The target is a TfoX N-terminal domain-containing protein from Alphaproteobacteria, and the sequence shown may be only one domain of it. The binder is a 76-residue minibinder. It met the target mainly through two helices, called helix 1 and helix 2 here.

Target sequence: MSHDTPPNAVSAKTNPVQLFLQNVFVSDPRVTTPAYRSARFGSNGFKIGGKVFAMEWQGALAVKLPAQRVCDLAVKGTGTPLQMGNRRMKEWLVTEDQATWPALAMEARDHMILLHGSC

Starting binder sequence: SRAALLRMLNDEKRYLSRRIRALKKRRAAHRKQAKQDPQNKQQLRRAIFDDSSKIEEAEINKYGVEQFIKAVEAAA

Co-folded model of the target and the binder:
Amino acid sequence: MSHDTPPNAVSAKTNPVQLFLQNVFVSDPRVTTPAYRSARFGSNGFKIGGKVFAMEWQGALAVKLPAQRVCDLAVKGTGTPLQMGNRRMKEWLVTEDQATWPALAMEARDHMILLHGSC
Amino acid sequence: SRAALLRMLNDEKRYLSRRIRALKKRRAAHRKQAKQDPQNKQQLRRAIFDDSSKIEEAEINKYGVEQFIKAVEAAA
């Protein structure tokens, strides 16, 4: 049984979202994976060009997508926009629906690749 | 221990606060520079975009740390 850990703590404890993201992106040279041995919290984001597009959020997958896409997915019940108290992050979708994780993670990667190339 | 965990979490919160302030200062400087130097407009736009992404990440991470501190304190 996995022990609860603080966000981004490095230890023998397991984070299912983090393991999923590591497995999906281990072979993609465009994706920078978070440092496994970092002592700093807040280092769990998967990045393209130094910009985060996917991470674990409170046990769920959080992915960065265009605001309209996040809205459409929320209407369908796939997930909800990431909420920080009263602040809603319109370009971040949070989902606990593990069946959607592979498609959404790859969609977010492709979105950030496009954003990175446009700048 | 609980006290050591809280000390570590509060240290991380302070680091993230300082990082957010520094990134916002740098972004503001780049925005001012972009108004004054159209020859470097594309390079400055990329720098502003990069800093905005880093600010967003740091704010999200700081909120996560704050929520975890509250949970640890409530369990006491």

The site on the target mixed greasy and positively charged surface. M55, W57 and W92 on strands and M84 and M89 on loops formed a hydrophobic patch. The lysines K47, K51 and K64 lay on strands around it, with R87 on a nearby loop. A separate loop carried R40 and F41, while L115 and H116 came from a helix. In the starting design, helix 1 of the binder covered the R40/F41 loop, and helix 2 ran across the patch and the lysines. Every structure here was modelled, and every effect reported rests on an interface score from a structure prediction model, not on an experiment. Whether any of these designs really binds is unknown.

### M8F + G64N

The first mutant changed M8 on helix 1 to phenylalanine and G64 on helix 2 to asparagine. It came out ahead of the starting design in the prediction and became the baseline. M8 had packed against the target's F41, and F8 did the same. G64 had only grazed W57; N64 lightly touched both F41 and W57. Elsewhere, Q42 lost a hydrogen bond to the backbone of C119, and I60 lost its packing on W92. An aromatic ring facing F41 may have helped, but the two substitutions were made together and their shares are unknown.

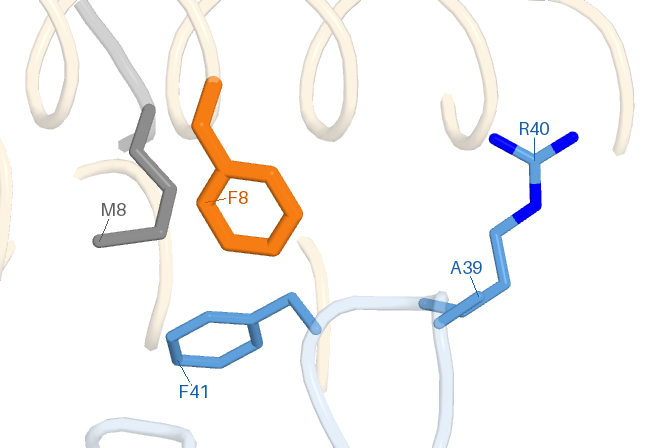
Close-up of M8F beside target residues A39, R40 and F41, with the old side chain in gray, the new one in orange and the target in blue. Only one of the repeated predictions is pictured each time, with dashes for its possible hydrogen bonds; only those that persist from model to model count as bonds in the text.

### E57Q

This mutant carried a single substitution on helix 2, glutamine for E57. It ranked far lower than the baseline, which stayed in place. E57 had formed a salt bridge with the target's K47. The model gave no reliable placement for the mutant, so the contacts of Q57 could not be read. Glutamine is close to glutamate in size but has no charge, so the loss of the charge pairing with K47 is the likeliest reason.

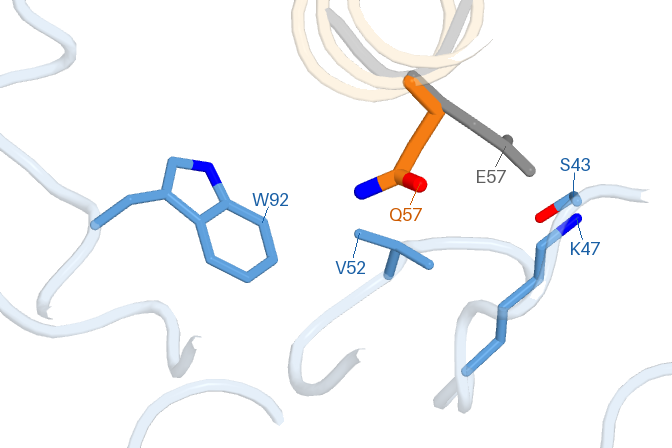
E57Q laid onto the earlier design's pose, with target residues S43, K47, V52 and W92.

### R31K + D50T + S53G + E59Q

Four substitutions were combined here: R31K on helix 1, and D50T, S53G and E59Q on helix 2. The mutant was predicted to diminish binding, and the baseline was kept. R31 had no steady contact with the target, and neither did K31. D50 had held a salt bridge with K51, whereas T50 only brushed G49 and G50. S53 had packed on K51; G53 made slight contact with G50 and K51. E59's salt bridge with R87 became a hydrogen bond from Q59 to the same residue. F49 gained packing on H116, while R46 lost a hydrogen bond to that residue's backbone. Weaker charge pairing with the basic surface could account for the drop, though no single substitution can be blamed.

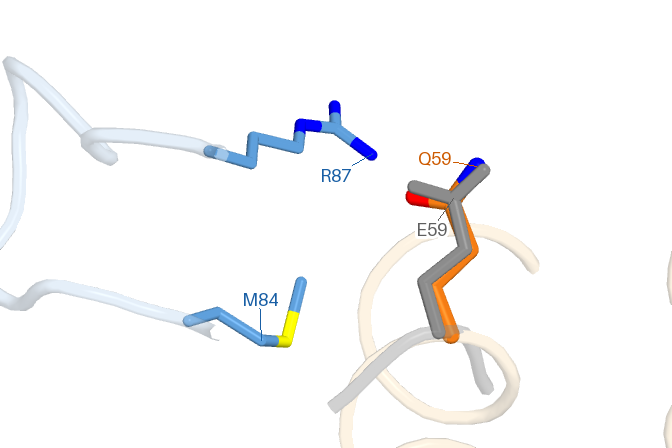
Close-up of E59Q with target residues M84 and R87.

### Y15W + I60T

One substitution fell on each helix: Y15W on helix 1 and I60T on helix 2. Binding was predicted to be strongly diminished, so the baseline did not change. Y15 had packed on the target's R40, and I60 had sat on the hydrophobic patch against M55, W57 and M84. No dependable pose came back for the mutant, leaving its new contacts unknown. Threonine is smaller and more polar than isoleucine and would be expected to suit that patch less well, but the effect of Y15W was not separated.

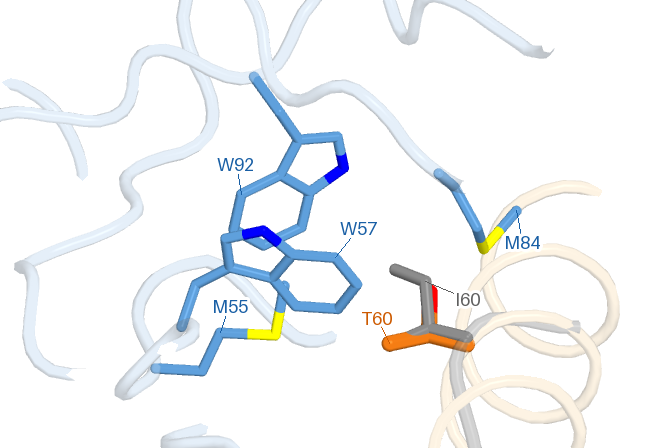
I60T laid onto the earlier design's pose, with target residues M55, W57, M84 and W92.

### I60E + N61Q

Two neighbors on helix 2 were changed, I60 to glutamate and N61 to glutamine. The mutant came out far behind in the prediction, and the baseline was retained. I60 had packed on M55, W57 and M84, while N61 had made only light contact with F41. The mutant's placement was again too uncertain to interpret. A charged side chain set against a hydrophobic patch is a plausible cause, although N61Q may have contributed.

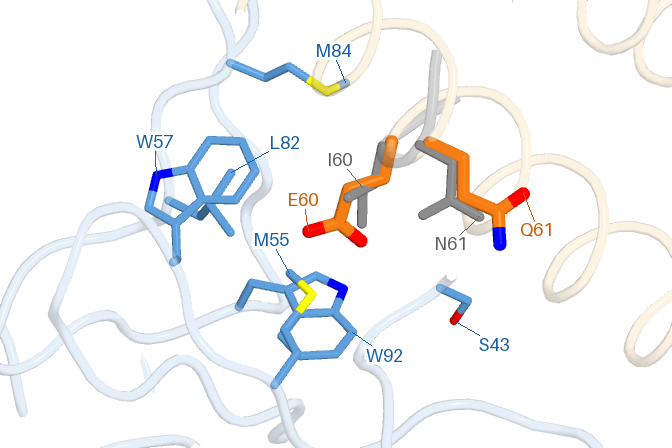
I60E and N61Q laid onto the earlier design's pose, with target residues S43, M55, W57, L82, M84 and W92.

### F49L + E56S + E57R + Y63T

This mutant changed four contacting residues of helix 2: F49L, E56S, E57R and Y63T. It ranked far lower, and the baseline stood. F49 had packed on K51 and L115. E56 had paired with K64, hydrogen-bonded to W92 and packed on M89 and W92, despite lying close to the like-charged E91. E57 had bridged to K47, and Y63 had packed on W57, M84 and G85 while hydrogen-bonding to the backbone of G85. None of the replacements could be placed with confidence. Two acidic residues facing lysines were gone, one of them replaced by a positive charge, which probably hurt; the four effects cannot be told apart.

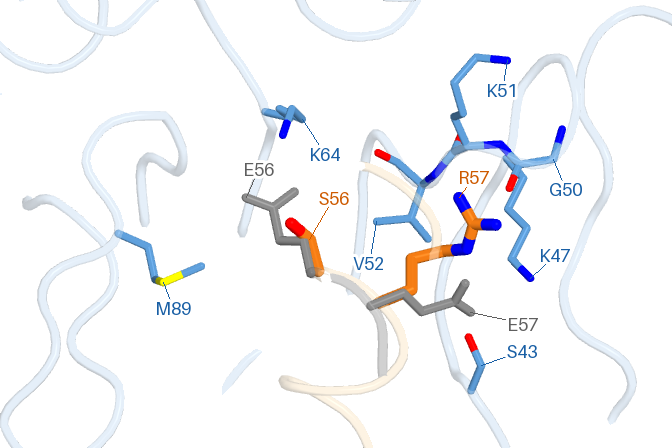
E56S and E57R laid onto the earlier design's pose, with target residues S43, K47, G50, K51, V52, K64 and M89.

### F8E + F49E

Here two phenylalanines became glutamates, F8 on helix 1 and F49 on helix 2. The prediction put the mutant behind the baseline, which was carried on unchanged. E8 still packed on F41, as F8 had. F49 had rested on K51 and L115, but E49 touched only K51, and lightly. Contacts were also lost elsewhere: Y15 no longer packed on R40, and R46 and Y63 lost their hydrogen bonds to the backbones of H116 and G85. Trading greasy rings for charged groups likely weakened the hydrophobic contacts, but the pair was not split.

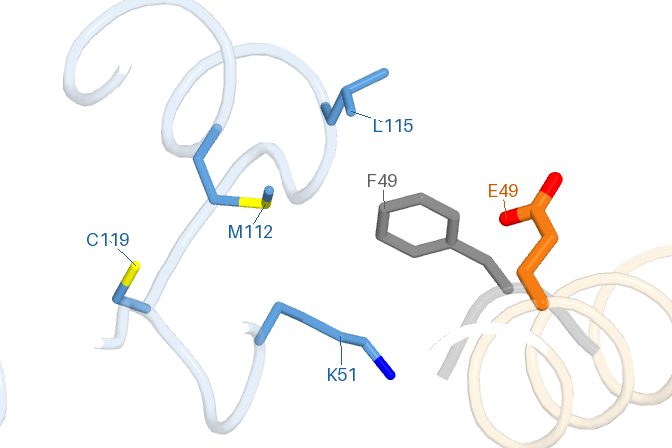
Close-up of F49E with target residues K51, M112, L115 and C119.

### E12D + Y15D

Both substitutions lay on helix 1 by the target's R40/F41 loop: aspartate replaced E12 and Y15. Binding was predicted to be diminished, and the baseline remained. E12 had packed on R40 and F41, bridged to R40 and hydrogen-bonded to the backbone of F41. D12 kept the salt bridge and the hydrogen bond but lost the packing on F41. Y15 had packed on R40; D15 formed a salt bridge with it instead. L9 also lost its contact with F41. The extra salt bridge did not make up for what was lost, perhaps because the shorter side chains covered less of the loop.

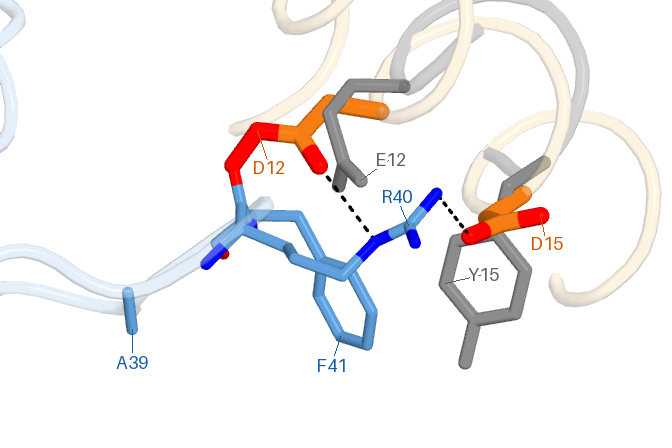
Close-up of E12D and Y15D with target residues A39, R40 and F41.

### Y63L

A single substitution on helix 2 replaced Y63 with leucine. The mutant ranked far below the baseline, which was kept. Y63 had packed on W57, M84 and G85 and hydrogen-bonded to the backbone of G85. L63 packed on M84 alone. Leucine is hydrophobic, but it has neither an aromatic ring nor a hydroxyl group, and losing both probably explains the fall.

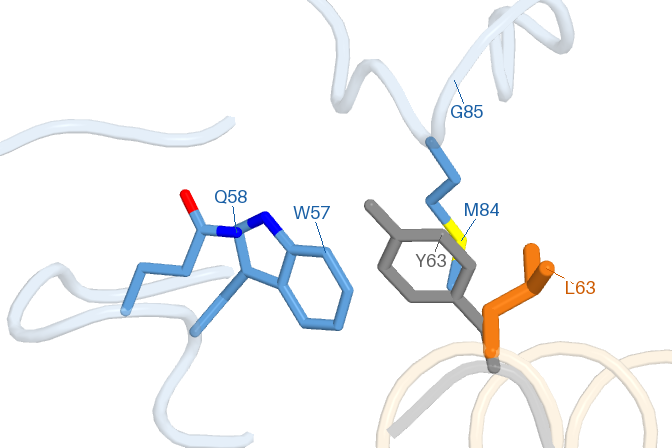
Close-up of Y63L with target residues W57, Q58, M84 and G85.

### E56L + Y63W

Two helix 2 positions were changed together, E56 to leucine and Y63 to tryptophan. A large drop in binding was predicted, and the baseline held. L56 still packed on M89 and W92, but E56's salt bridge with K64 and hydrogen bond to W92 were gone. W63 kept the packing on W57, M84 and G85 but not the hydrogen bond to G85's backbone. Since most of the packing survived, the lost polar contacts are the likelier cause, shared between the two positions in unknown proportion.

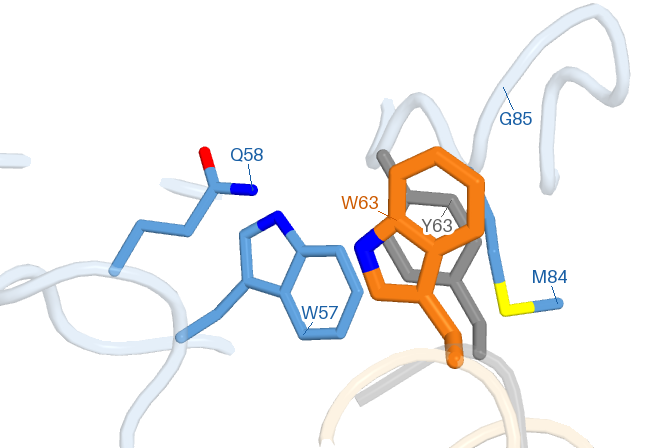
Close-up of Y63W with target residues W57, Q58, M84 and G85.

### R46K + E56Y

This mutant joined R46K and E56Y, both on helix 2. It came out far behind in the prediction and did not replace the baseline. R46 had hydrogen-bonded to the backbone of H116, and E56 had made its salt bridge with K64 along with its contacts to M89 and W92. The model offered no trustworthy pose for either new side chain. Tyrosine cannot supply the negative charge that had faced K64, a likely cost, but this pairing did not show how much R46K mattered.

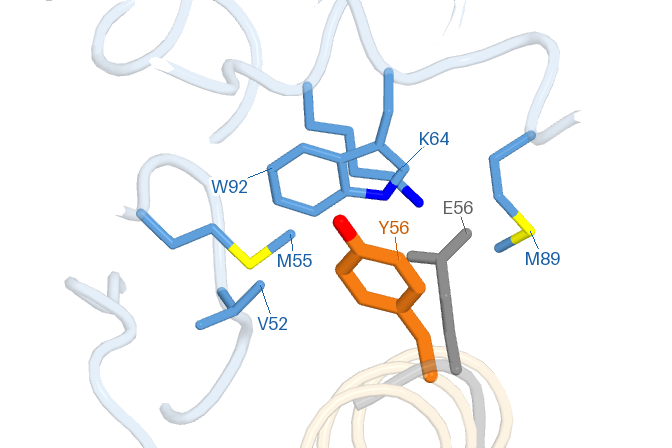
E56Y laid onto the earlier design's pose, with target residues V52, M55, K64, M89 and W92.

### L9W + E12Q + E59R + V65T

Four substitutions were spread over both helices: L9W and E12Q on helix 1, E59R and V65T on helix 2. The mutant ranked far lower, leaving the baseline as it was. L9 and V65 had packed on F41, E12 had bridged to R40 and also gripped F41, and E59 had bridged to R87. The new contacts could not be read with any confidence. Two acidic residues that had faced arginines were lost, which probably counted against it, but the substitutions were not separated.

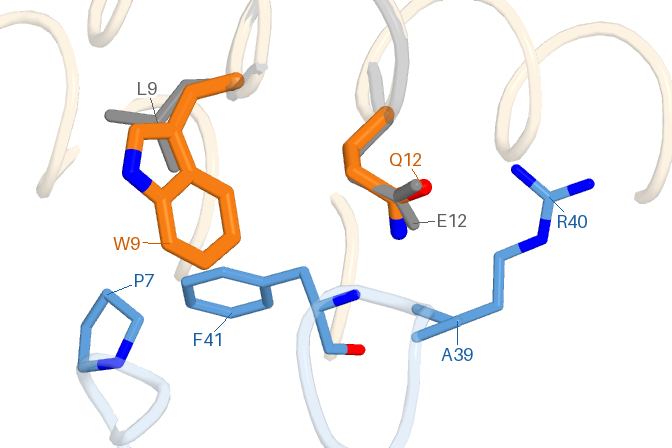
L9W and E12Q laid onto the earlier design's pose, with target residues P7, A39, R40 and F41.

### E56Y

Here E56Y was made alone. It was again predicted to diminish binding greatly, and the baseline stayed. The salt bridge with K64, the hydrogen bond to W92 and the packing on M89 and W92 were all at stake, and the mutant's pose was too uncertain to show which survived. This substitution was therefore enough by itself for a large predicted loss, without R46K. The missing negative charge remains the simplest explanation.

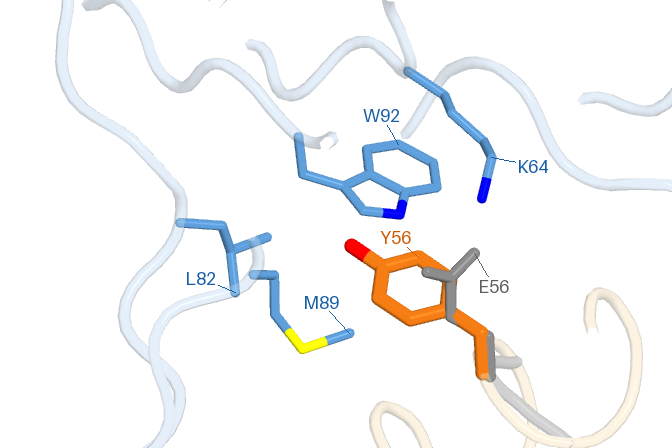
E56Y laid onto the earlier design's pose, with target residues K64, L82, M89 and W92.

### E56W + Y63N

On helix 2, E56 became tryptophan and Y63 became asparagine. The mutant came out far behind, and the baseline was retained. W56 packed broadly, on L82, M84, M89 and W92, but had no salt bridge with K64. N63 still packed on W57 and M84, yet lost G85 altogether, and I60 lost its contact with M84. More hydrophobic contact at position 56 evidently did not rescue the mutant, perhaps because K64 was left without its acidic partner. Y63N may have added to the loss.

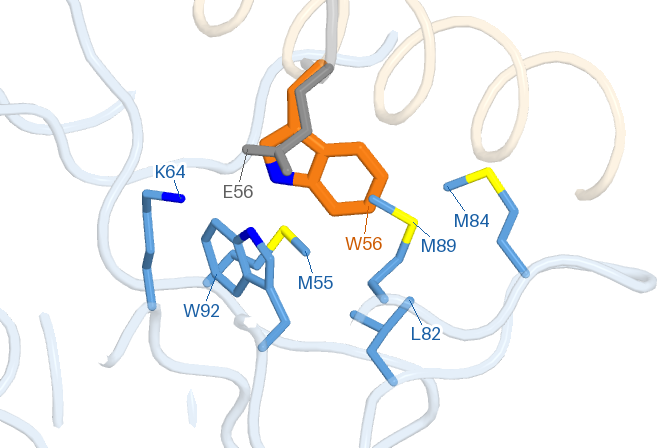
Close-up of E56W with target residues M55, K64, L82, M84, M89 and W92.

### V65A

One small substitution near the end of helix 2 turned V65 into alanine. It was predicted to boost binding and became the new baseline. Both V65 and A65 packed on F41, so the direct contact was much the same. Elsewhere, Q42 gained a hydrogen bond to the backbone of S118. These contacts do not clearly explain the gain.

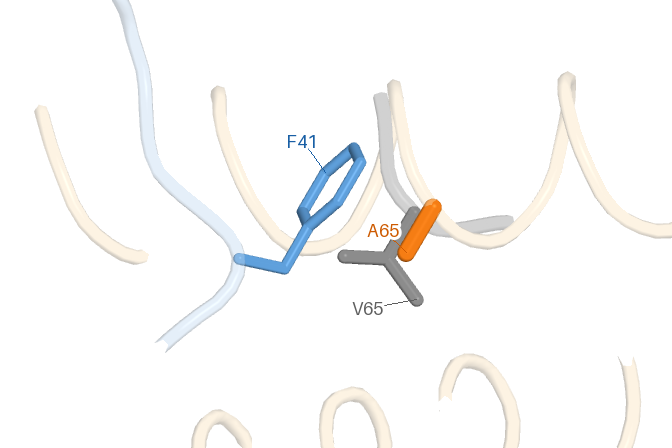
Close-up of V65A with target residue F41.

### S53G

Glycine replaced S53 on helix 2. The mutant ranked about level with the baseline, which was kept. S53 had packed on K51, and G53 touched it only lightly. Nearby contacts shifted: R46 gained a hydrogen bond to the backbone of C119, and F49 gained a backbone hydrogen bond to K51 and packing on H116. In exchange, Q42 lost its hydrogen bond to S118's backbone, F49 lost M112, and D50 lost its salt bridge with K51. The gains and losses may simply have balanced.

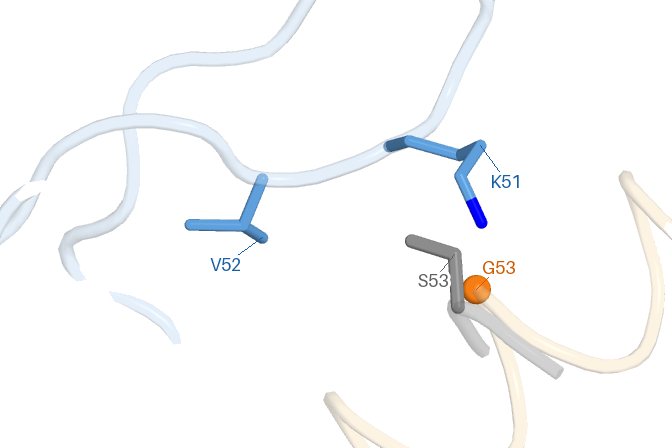
Close-up of S53G with target residues K51 and V52.

### L23V + E59Q

L23V on helix 1 was paired with E59Q on helix 2. The prediction showed no real change, and the baseline stayed put. Neither L23 nor V23 had a steady contact with the target. E59's salt bridge with R87 gave way to a hydrogen bond from Q59. F8 gained packing on P6, while R46 came close to the like-charged K51. Glutamine's polar side chain seems to have been an adequate partner for R87.

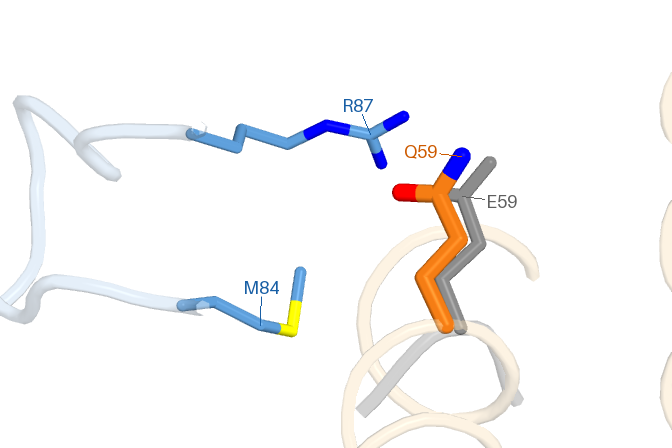
Close-up of E59Q with target residues M84 and R87.

### L16Y + S52D + E59Q + I60F

This mutant combined L16Y on helix 1 with S52D, E59Q and I60F on helix 2. It came out ahead in the prediction and took over as the baseline. L16 had made no steady contact, but Y16 packed on R40 and F41 and hydrogen-bonded to the backbone of F41. Position 52 had no steady contact before or after. Q59 packed on M84 and hydrogen-bonded to R87. I60 had covered M55, W57 and M84, and F60 covered those plus L82, M89 and W92. Wider aromatic contact at positions 16 and 60 may explain the gain, though the four substitutions were not separated.

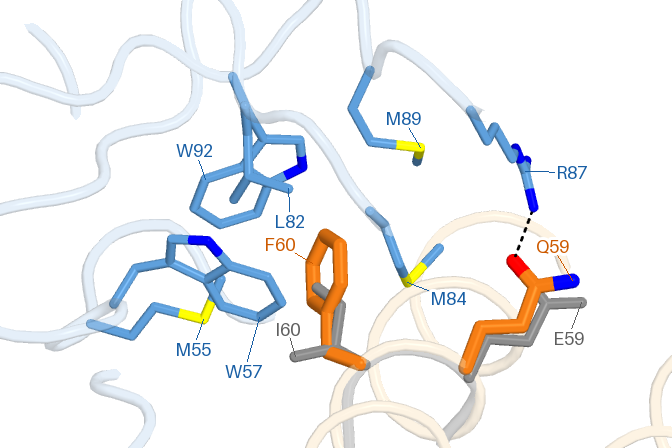
Close-up of I60F and E59Q with target residues M55, W57, L82, M84, R87, M89 and W92.

### Q59E

The last mutant returned position 59 on helix 2 to glutamate. It ranked about the same as the baseline, which was kept. Q59 had packed on M84 and hydrogen-bonded to R87; E59 restored the salt bridge with R87 but lost the packing on M84. One contact probably offset the other.

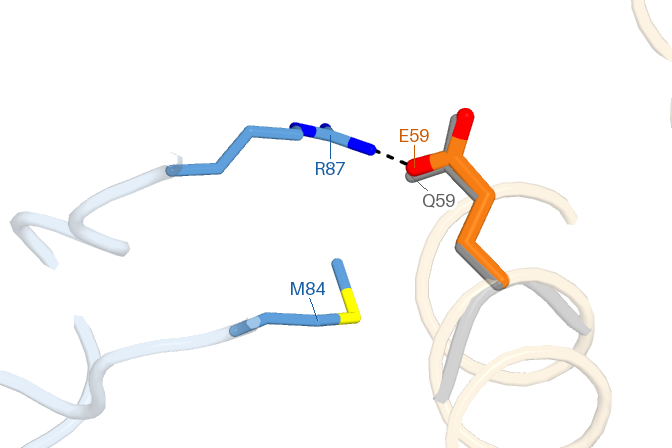
Close-up of Q59E with target residues M84 and R87.

### The final design

The overall best was the L16Y + S52D + E59Q + I60F mutant, which also carried M8F, G64N and V65A. It ranked far higher than the starting design, with a confidently modelled interface.

Final binder sequence: SRAALLRFLNDEKRYYSRRIRALKKRRAAHRKQAKQDPQNKQQLRRAIFDDDSKIEEAQFNKYNAEQFIKAVEAAA

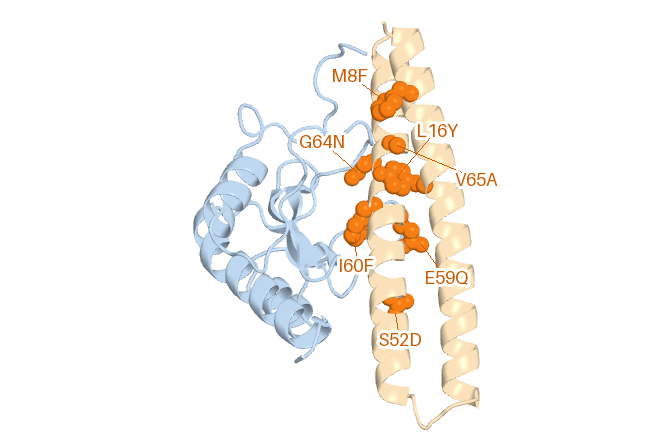
The whole final complex, with the target in pale blue, the binder in pale orange and the side chains that differ from the start shown as orange spheres.

### What this target wants from a binder

The predictions favor acidic side chains where helix 2 crosses the lysines. E57 facing K47 and E56 facing K64 were the clearest cases: E57Q and E56Y each caused a large predicted loss alone. Leucine, tryptophan and serine at position 56 also appeared only in mutants that fell far behind. Extra hydrophobic contact there is best avoided if it costs the charge.

Position 63 favored tyrosine, which combined packing on W57 and M84 with a hydrogen bond to G85's backbone. Leucine alone was far worse, and threonine, tryptophan and asparagine did no better in combinations. Position 60 favored a large hydrophobic residue over the M55/W57/M84 patch. Phenylalanine was part of an improved mutant, while threonine and glutamate came in mutants that did badly, though none was tested alone.

Around R40 and F41, the final design used F8, L9, E12, Y15, Y16 and A65, a mostly hydrophobic and aromatic group with one acid for R40. Alanine at position 65 was favored on its own evidence; the others rest on combined substitutions. F49, packed near K51 and L115, likewise looked better kept than changed to glutamate or leucine, with the same doubt.

Some positions were forgiving. Glutamate and glutamine at position 59 were nearly equivalent opposite R87, and S53 tolerated glycine. In sum, the predictions favor keeping acids against the lysines, keeping Y63, and filling the hydrophobic patch with an aromatic side chain, not a small or charged one.